Interviewer: The target is a FabA-like domain-containing protein from Methylomagnum ishizawai.

Target sequence: MEFTIPQQHPALAGHFPGRPIVPGVVVLDEVLALLARIEPARRVSGIVSAKFTGILAPGEACRVEFEPRADGGVRFICVAAGRPIASGLLALLPP

Starting minibinder: SRLLEIFLDDLKRYPEMSPAEYINYLKQWVIFYARRMGVERVSASAEGDTLVLTLNGREERFPVGEAGSPEALENAERFIRAVEEEVRR

This is the structural model for those sequences.
């Protein structure tokens, strides 16, 4: 699964003149949206953890991989151009 | 709060921010969190270095301070608690 944030995205205003950086909240929002398309019958009940390890630029494709966990949660990993961007663990409600 | 920890981790990735840049960034996190928690009507705006949050018609005002300062962290936490309290109403 992939997402790309356009340069005109409202969340990019003021972040930062001449050096636009996709905020971590936008990455999380896209991750949740992608998960909802894959698992529409399950609801995310919380974000157990997240780490932001890299900078995502507007227009850059961000690949998201989801790994199911035995406890019913889902791990996510975001990579752009071979660079780790973010990773974390989501809690999901039982179906 | 777990979201506060995630917010602080994200904040470390950015170059030094002006107060205006930080308050706009905090605004985005607040709106994301409020919507995630199910608040129907949320808006946020800046008046100088004060974040003005409206949750279902209720106004909360928080001085933001410098990014990463103890004051900014305390006020971000108060903000998250204000969202949680509104959800419980």
């Amino acid at each position: 699964m992939e997402f790309t944030i356009p340069q005109q995205h409202p969340a990019l205003a003021g972040h930062f003149p001449g050096r636009p950086i996709v905020p971590g909240v936008v990455v999380l929002d896209e991750v949740l949206a992608l998960l909802a398309r894959i698992e529409p019958a399950r609801r995310v009940s919380g974000i157990v953890s997240a780490k932001f390890t890299g900078i995502l630029a507007p227009g850059e494709a961000c690949r998201v991989e989801f790994e199911p966990r035995a406890d019913g949660g889902v791990r996510f990993i975001c990579v752009a151009a071979g660079r780790p961007i973010a990773s974390g663990l989501l809690a999901l409600l039982p179906p | 709060s777990r979201l506060l920890e995630i917010f602080l981790d994200d904040l470390k990735r950015y170059p030094e921010m002006s107060p205006a840049e930080y308050i706009n960034y905090l605004k985005q996190w607040v709106i994301f969190y409020a919507r995630r928690m199910g608040v129907e009507r949320v808006s946020a705006s800046a008046e100088g270095d004060t974040l003005v949050l409206t949750l279902n018609g209720r106004e909360e005002r928080f001085p933001v301070g410098e990014a990463g300062s103890p004051e900014a962290l305390e006020n971000a936490e108060r903000f998250i608690r204000a969202v949680e309290e509104e959800v419980r109403r």

Designer: All structures and changes in binding here are computed, not measured.

Interviewer: The first mutant changes the binder's Asp9 to Asn, Asp10 to His and Arg13 to Leu in helix 1, and Phe32 to Leu in helix 2. What happens?

Designer: The starting design has no reliable placement on the target, so the old contacts are unknown. The mutant ranks worse. It removes three charges and an aromatic ring, and its placement is also uncertain.

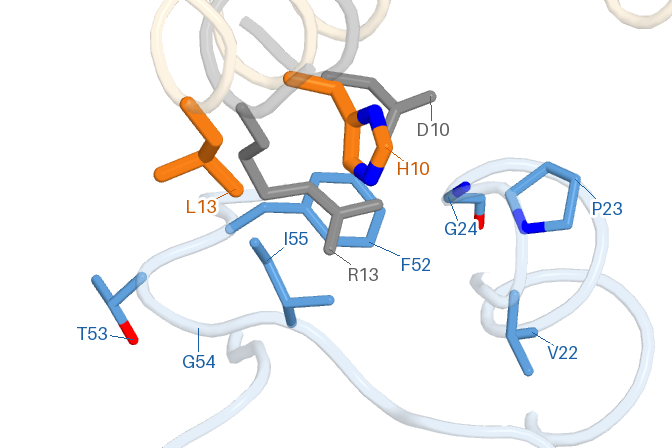
Arg13 to Leu and Asp10 to His near target Gly24 and Phe52, with old side chains gray, new ones orange and target residues blue. In every panel, a dashed line is a polar contact in that particular model; some don't hold up in repeat predictions, and the text doesn't count them.

Interviewer: What about Arg13 to Lys, with Tyr14 to Phe in the following loop?

Designer: The modelled interface deteriorates. These are conservative replacements, keeping a positive charge and a ring, but with no trustworthy pose, contacts cannot explain the result.

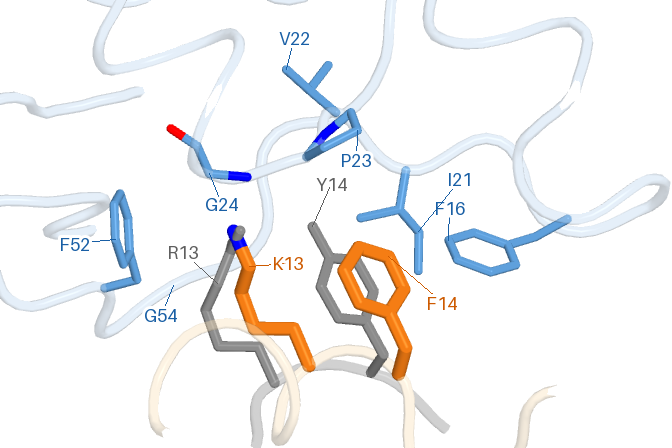
Arg13 to Lys and Tyr14 to Phe near target Phe16, Ile21 and Phe52.

Interviewer: Suppose we change Asp10 to Gln, Arg13 to Met, Met17 to Trp in the loop, and Asn24 to Ser in helix 2?

Designer: Predicted affinity decreases. The binder becomes less charged and more hydrophobic, yet still finds no definite site.

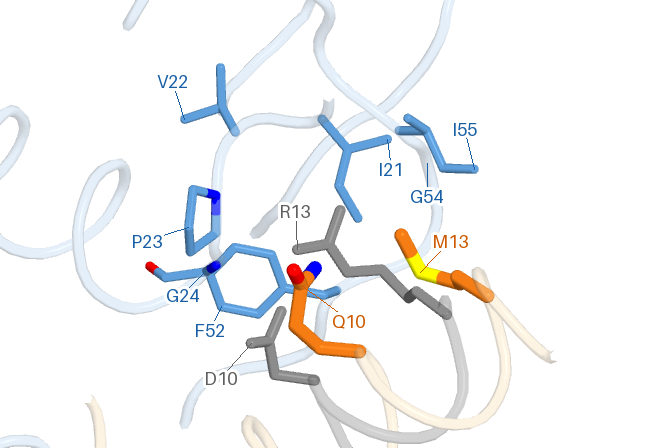
Arg13 to Met and Asp10 to Gln near target Gly24, Phe52 and Ile55.

Interviewer: And Asp10 to Val with Tyr14 to Lys?

Designer: That ranks worse than the start. An acid and a ring give way to a small hydrophobe and a base, and the docking stays too uncertain to say which matters.

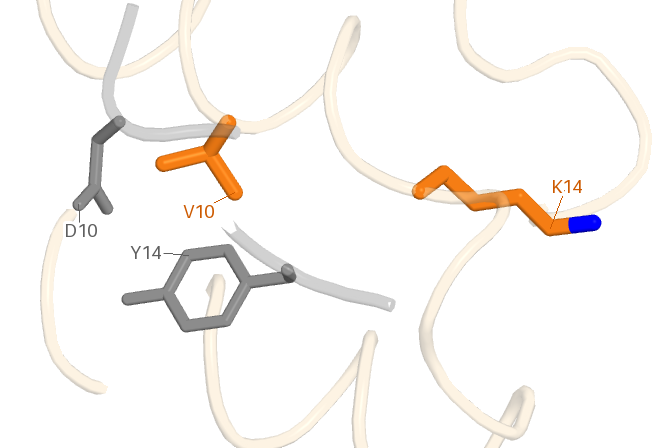
Tyr14 to Lys and Asp10 to Val, with the old binder laid onto the new pose and no target residue close enough to draw.

Interviewer: How does Asp10 to Ser with Phe32 to Leu fare?

Designer: The modelled interface deteriorates. Both side chains shrink, and the pose remains unresolved. The starting design is still the running best.

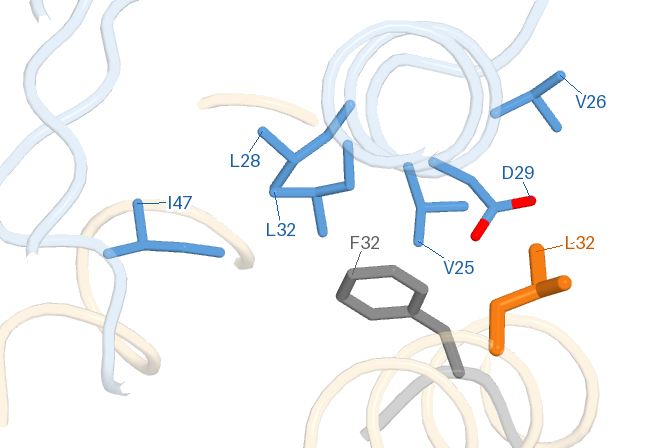
Phe32 to Leu near target Val25, Leu28, Leu32 and Ile47.

Interviewer: What does Leu3 to Ile do alone, early in helix 1?

Designer: It ranks better and becomes the running best. Ile3 makes no consistent contact with the target, so the contacts don't explain why moving a side-chain branch helps.

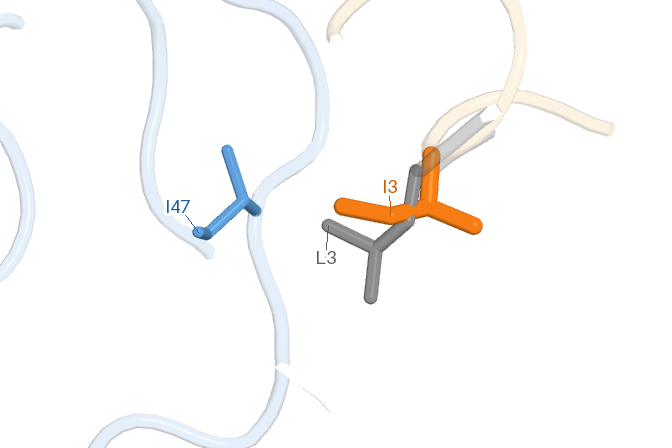
Leu3 to Ile near target Ile47.

Interviewer: On that design, what about Arg13 to Trp, with Gln28 to Pro in helix 2?

Designer: Arg13 lies against the target's Phe52 and Ile55 and hydrogen-bonds to the backbone of Gly54. Gln28 rests on target Ala11 and bonds to its backbone. Predicted affinity increases greatly, and both replacements are carried forward.

Trp13 covers the target from Phe52 through Ile55 and bonds to the Phe52 backbone, while Pro28 touches Ala11 and Val25. The binder's Lys12 also gains a bond to the Phe52 backbone, though its Tyr14 loses one to target Gly24. Tryptophan probably suits this spot by combining a broad nonpolar face with a hydrogen-bond donor, but proline may contribute too.

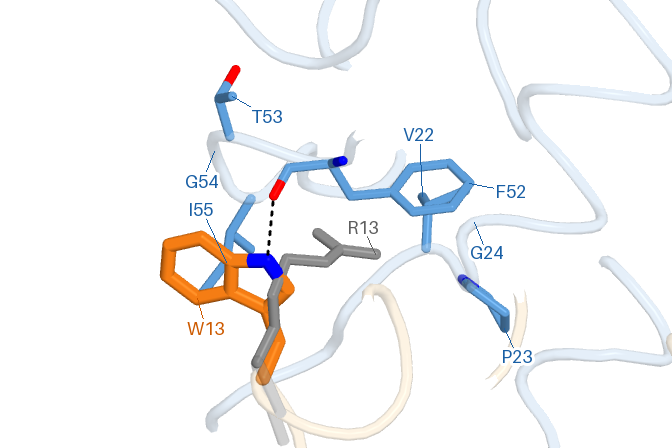
Arg13 to Trp near target Phe52, Thr53, Gly54 and Ile55.

Interviewer: What if we change Trp13 to Arg again, along with Glu60 to Gln in strand 3?

Designer: Trp13 has the contacts just described, and Glu60 has no lasting ones. The mutant ranks far worse. Arg13 touches target Phe52 and bonds to the Gly54 backbone, but covers less, and the binder's Asp9 and Lys12 lose their bonds to the Phe52 backbone. Gln60 stays off the target, so losing the tryptophan is the likelier cause.

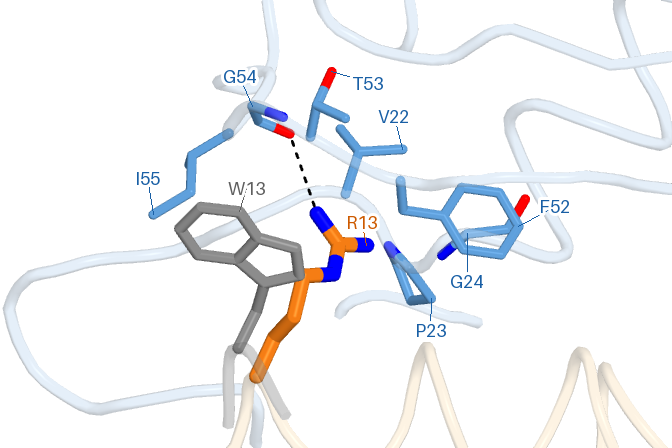
Trp13 to Arg near target Phe52, Gly54 and Ile55.

Interviewer: Take Asp10 to Val, plus Glu21 to Lys, Tyr25 to Trp and Phe32 to Ala in helix 2. What do the old residues touch?

Designer: Asp10 bonds to the backbone of target Gly24 and touches Phe52. Glu21 grazes the target's Gly14 to Phe16 loop, and Tyr25 leans on its His15 and Pro23. Phe32 sits among target Val25, Leu28, Asp29, Leu32 and Ile47.

The modelled interface deteriorates sharply, and the binder can no longer be placed reliably. Alanine could hardly fill that mostly hydrophobic patch, but any of the four replacements may share the blame.

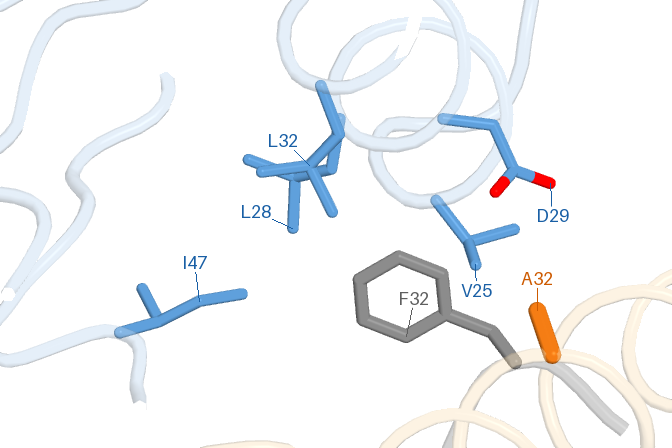
Phe32 to Ala near target Val25, Leu28 and Ile47, with the mutant laid onto the earlier pose.

Interviewer: What about Tyr14 to Met and Met17 to Asn in the loop, with Trp29 to Tyr and Arg36 to Tyr in helix 2?

Designer: Tyr14 and Met17 both contact target Phe16, and Tyr14 also reaches Ile21. Trp29 spans target Gly24, Val25, Leu28 and Phe52. Arg36 lies along target Leu32 and Val44, bonding to the Val44 backbone. Predicted affinity decreases steeply.

Both loop positions let go, and Tyr29 reaches only target Pro23 and Val25. Tyr36 meets target Gly46 and Ile47, bonding to the latter's backbone. The binder's Ile3, Phe7 and Asn24 gain contacts, while its Pro28 leaves target Val25. Those gains apparently cannot make up for the hydrophobic coverage lost.

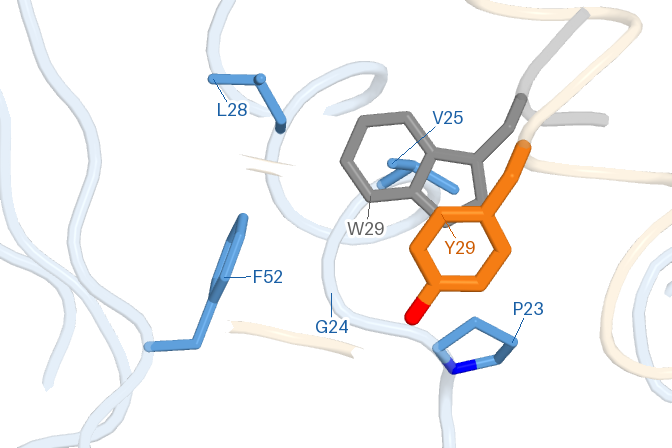
Trp29 to Tyr near target Pro23, Val25, Leu28 and Phe52.

Interviewer: And Asp9 to Ala with Phe32 to His?

Designer: Asp9 touches target Phe52 and bonds to its backbone, and Phe32 occupies the hydrophobic patch. This ranks far worse, with no dependable pose left. Alanine's side chain cannot hydrogen-bond, and histidine is smaller and more polar than phenylalanine, so either could be responsible.

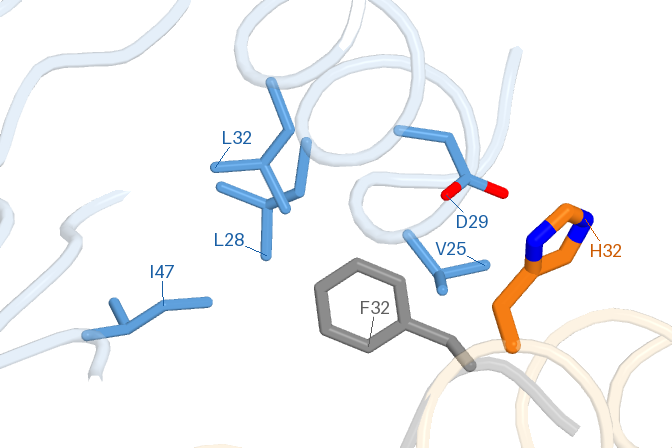
Phe32 to His near target Val25, Leu28 and Ile47, with the mutant laid onto the earlier pose.

Interviewer: What does Phe32 to Leu do by itself?

Designer: From the same starting contacts, the modelled interface deteriorates severely. Leu32 keeps only target Val25, and the binder's Arg36 loses both its contact and its hydrogen bond with target Val44. This isolates position 32. Hydrophobicity alone seems insufficient, and the ring's size and flat shape probably help seat the helix.

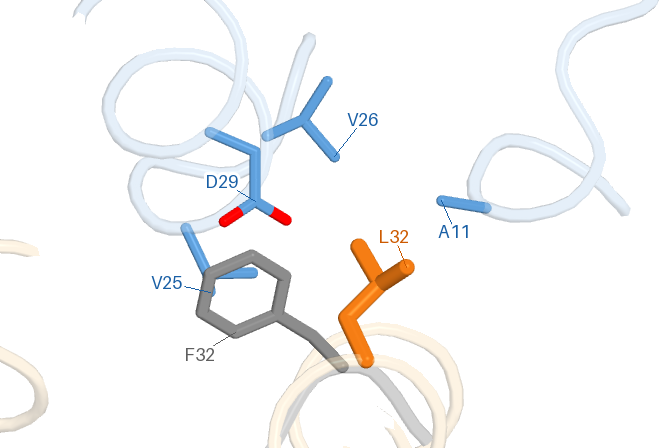
Phe32 to Leu near target Ala11, Val25 and Asp29, with the old binder laid onto the new pose.

Interviewer: Then how about Asp9 to Tyr with Phe32 to Tyr?

Designer: The old partners are again target Phe52 and the hydrophobic patch. Predicted affinity decreases greatly. The binder docks differently, with Tyr9 making no sustained contact and Tyr32 over at target His9 and Ala11. The patch may not accept a hydroxyl, or position 9 may not accept the bulk.

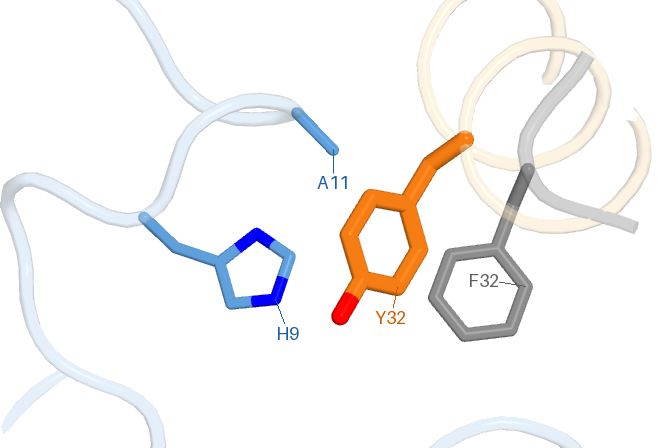
Phe32 to Tyr near target His9 and Ala11, with the old binder laid onto the new pose.

Interviewer: What comes of Arg36 to Thr, with Ala67 to Arg in a loop?

Designer: Arg36 reaches target Leu32 and Val44, with that backbone bond, while Ala67 has no regular partner. The mutant ranks better, making it the running best.

Thr36 settles against target Gly46 and Ile47, Arg67 stays clear of the interface, and the binder's Pro28 leaves target Ala11. The Val44 bond thus looks dispensable. A compact side chain may fit more easily beside the target's strand, though neither replacement can be credited alone.

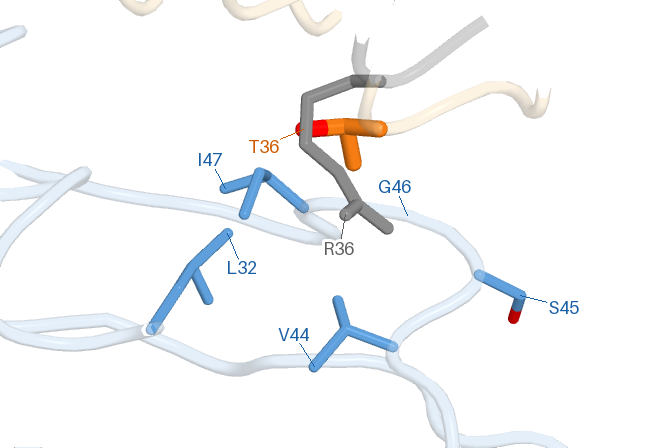
Arg36 to Thr near target Leu32, Val44, Gly46 and Ile47.

Interviewer: From there, what about Asp9 to Glu, with Glu16 to Asp in the loop?

Designer: Asp9 now touches target Lys51 and still bonds to the Phe52 backbone. Glu16 only brushes target Phe16. The modelled interface deteriorates dramatically.

Neither new residue holds a contact. The binder's Lys12 also loses its bond to target Phe52, and its Trp29 leaves target Gly24. Both charges are preserved, so geometry probably matters. Aspartate's short reach may be what places its carboxylate against the backbone.

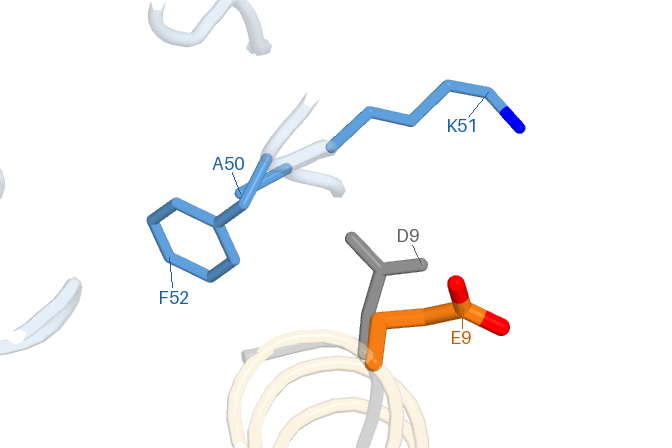
Asp9 to Glu near target Ala50, Lys51 and Phe52.

Interviewer: How about Ile6 to Tyr in helix 1, with Glu21 to Ala?

Designer: Ile6 nestles against target Ile47, Ser49, Ala50 and Phe52. Glu21 touches target Phe16 and bonds through its own backbone to His15. Predicted affinity decreases.

Tyr6 runs along target Ile47 to Ala50, bonding to the backbone of Val48 and Ser49, while Ala21 merely skims Gly14 and His15. However, the binder's Arg2 loses target Val48, and its Trp13 no longer presses against Phe52. The new bonds may come at the expense of neighboring contacts.

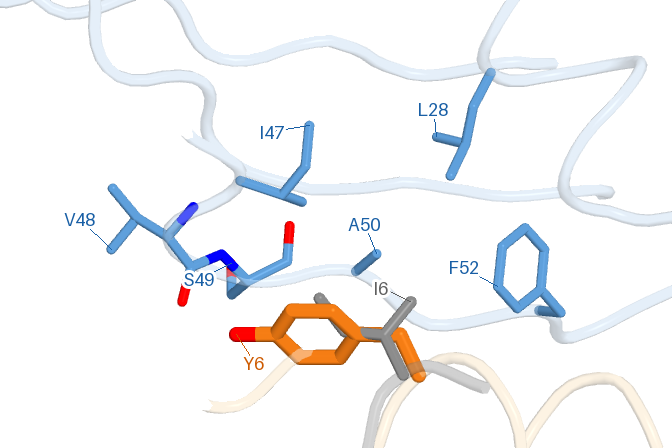
Ile6 to Tyr near target Ile47, Val48, Ser49 and Ala50.

Interviewer: And Ile6 to Tyr paired instead with Glu40 to Arg, in a loop?

Designer: Ile6 starts as before, and Glu40 has no stable contact. This also ranks worse. Arg40 stays off the target, and Tyr6 bonds to the backbone of target Ile47, Val48 and Ser49. The same Arg2 and Trp13 contacts disappear, as does Trp29's with target Gly24. The repetition suggests that tyrosine, lying this way, disturbs its neighbors.

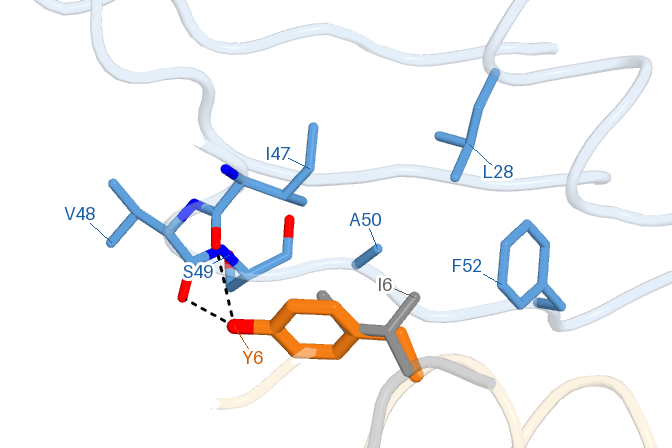
Ile6 to Tyr near target Ile47, Ser49, Ala50 and Phe52.

Interviewer: What about Ile6 to Tyr with Arg2 to Ser, Ile3 to Phe and Glu60 to Gln?

Designer: Ile6 has the same partners, Arg2 rests on target Val48, and Ile3 and Glu60 make no persistent contact. The modelled interface improves, and all four replacements are kept.

Ser2 bonds to the backbone of target Ile47. Tyr6 now lies against target Leu28, Ile47 and Ala50 without its earlier backbone bonds, while Phe3 and Gln60 stay off the target. Perhaps the altered neighbors let the ring settle into a more hydrophobic spot, but no single replacement is isolated.

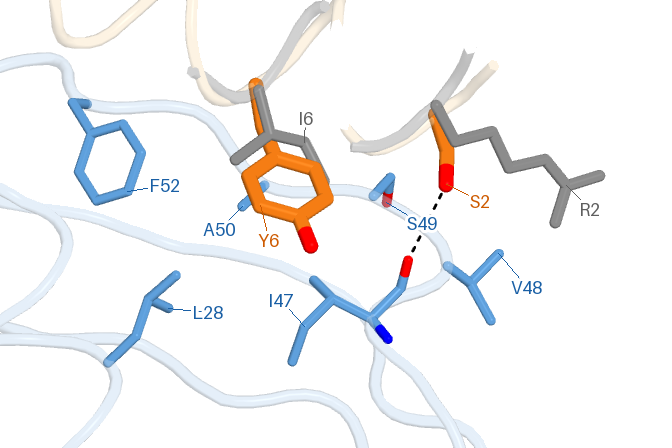
Ile6 to Tyr and Arg2 to Ser near target Leu28, Ile47, Val48 and Ala50.

Interviewer: Which design is best overall?

Designer: That last mutant, which ranks far better than the start and has a confidently predicted interface. It carries Ser2, Phe3, Tyr6, Trp13, Pro28, Thr36, Gln60 and Arg67.

Final sequence: SSFLEYFLDDLKWYPEMSPAEYINYLKPWVIFYARTMGVERVSASAEGDTLVLTLNGREQRFPVGERGSPEALENAERFIRAVEEEVRR

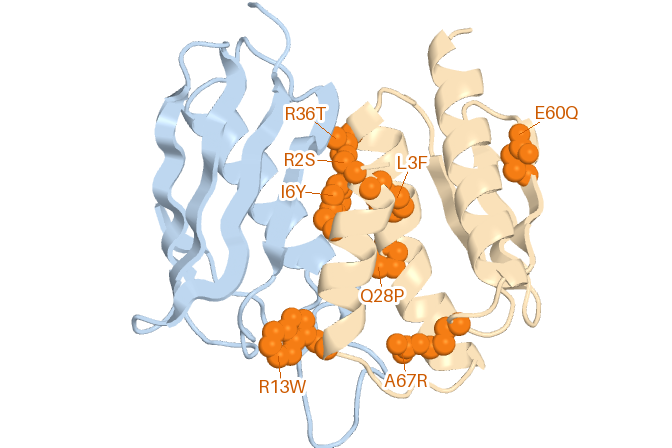
The whole final complex, with the target pale blue, the binder pale orange and side chains that differ from the start as orange spheres.

Interviewer: So what does this target want from a binder?

Designer: The predictions favor aromatic side chains over its hydrophobic surface, alongside hydrogen bonds to its exposed backbone. The clearest case is binder Phe32, against target Val25, Leu28, Leu32 and Ile47. Binder Trp13 covers target Phe52 through Ile55 and joins Asp9 and Lys12 in bonding to the Phe52 backbone.

The evidence is less direct for the binder's Trp29 over target Val25, Leu28 and Phe52, its Tyr14 against Phe16 and Ile21, and its Asp10 bonding to Gly24. Around these, the favored design uses small residues, with Ser2, Pro28 and Thr36 meeting target Ile47, Val25 and Gly46 respectively.

The predictions argue against shrinking Phe32 or making it polar, returning position 13 to arginine, and replacing Asp9, even with glutamate, although Asp9 never changes alone. Tyr6 is favored only together with its accompanying replacements, and extra hydrogen bonds seem a poor trade when established hydrophobic contacts are lost.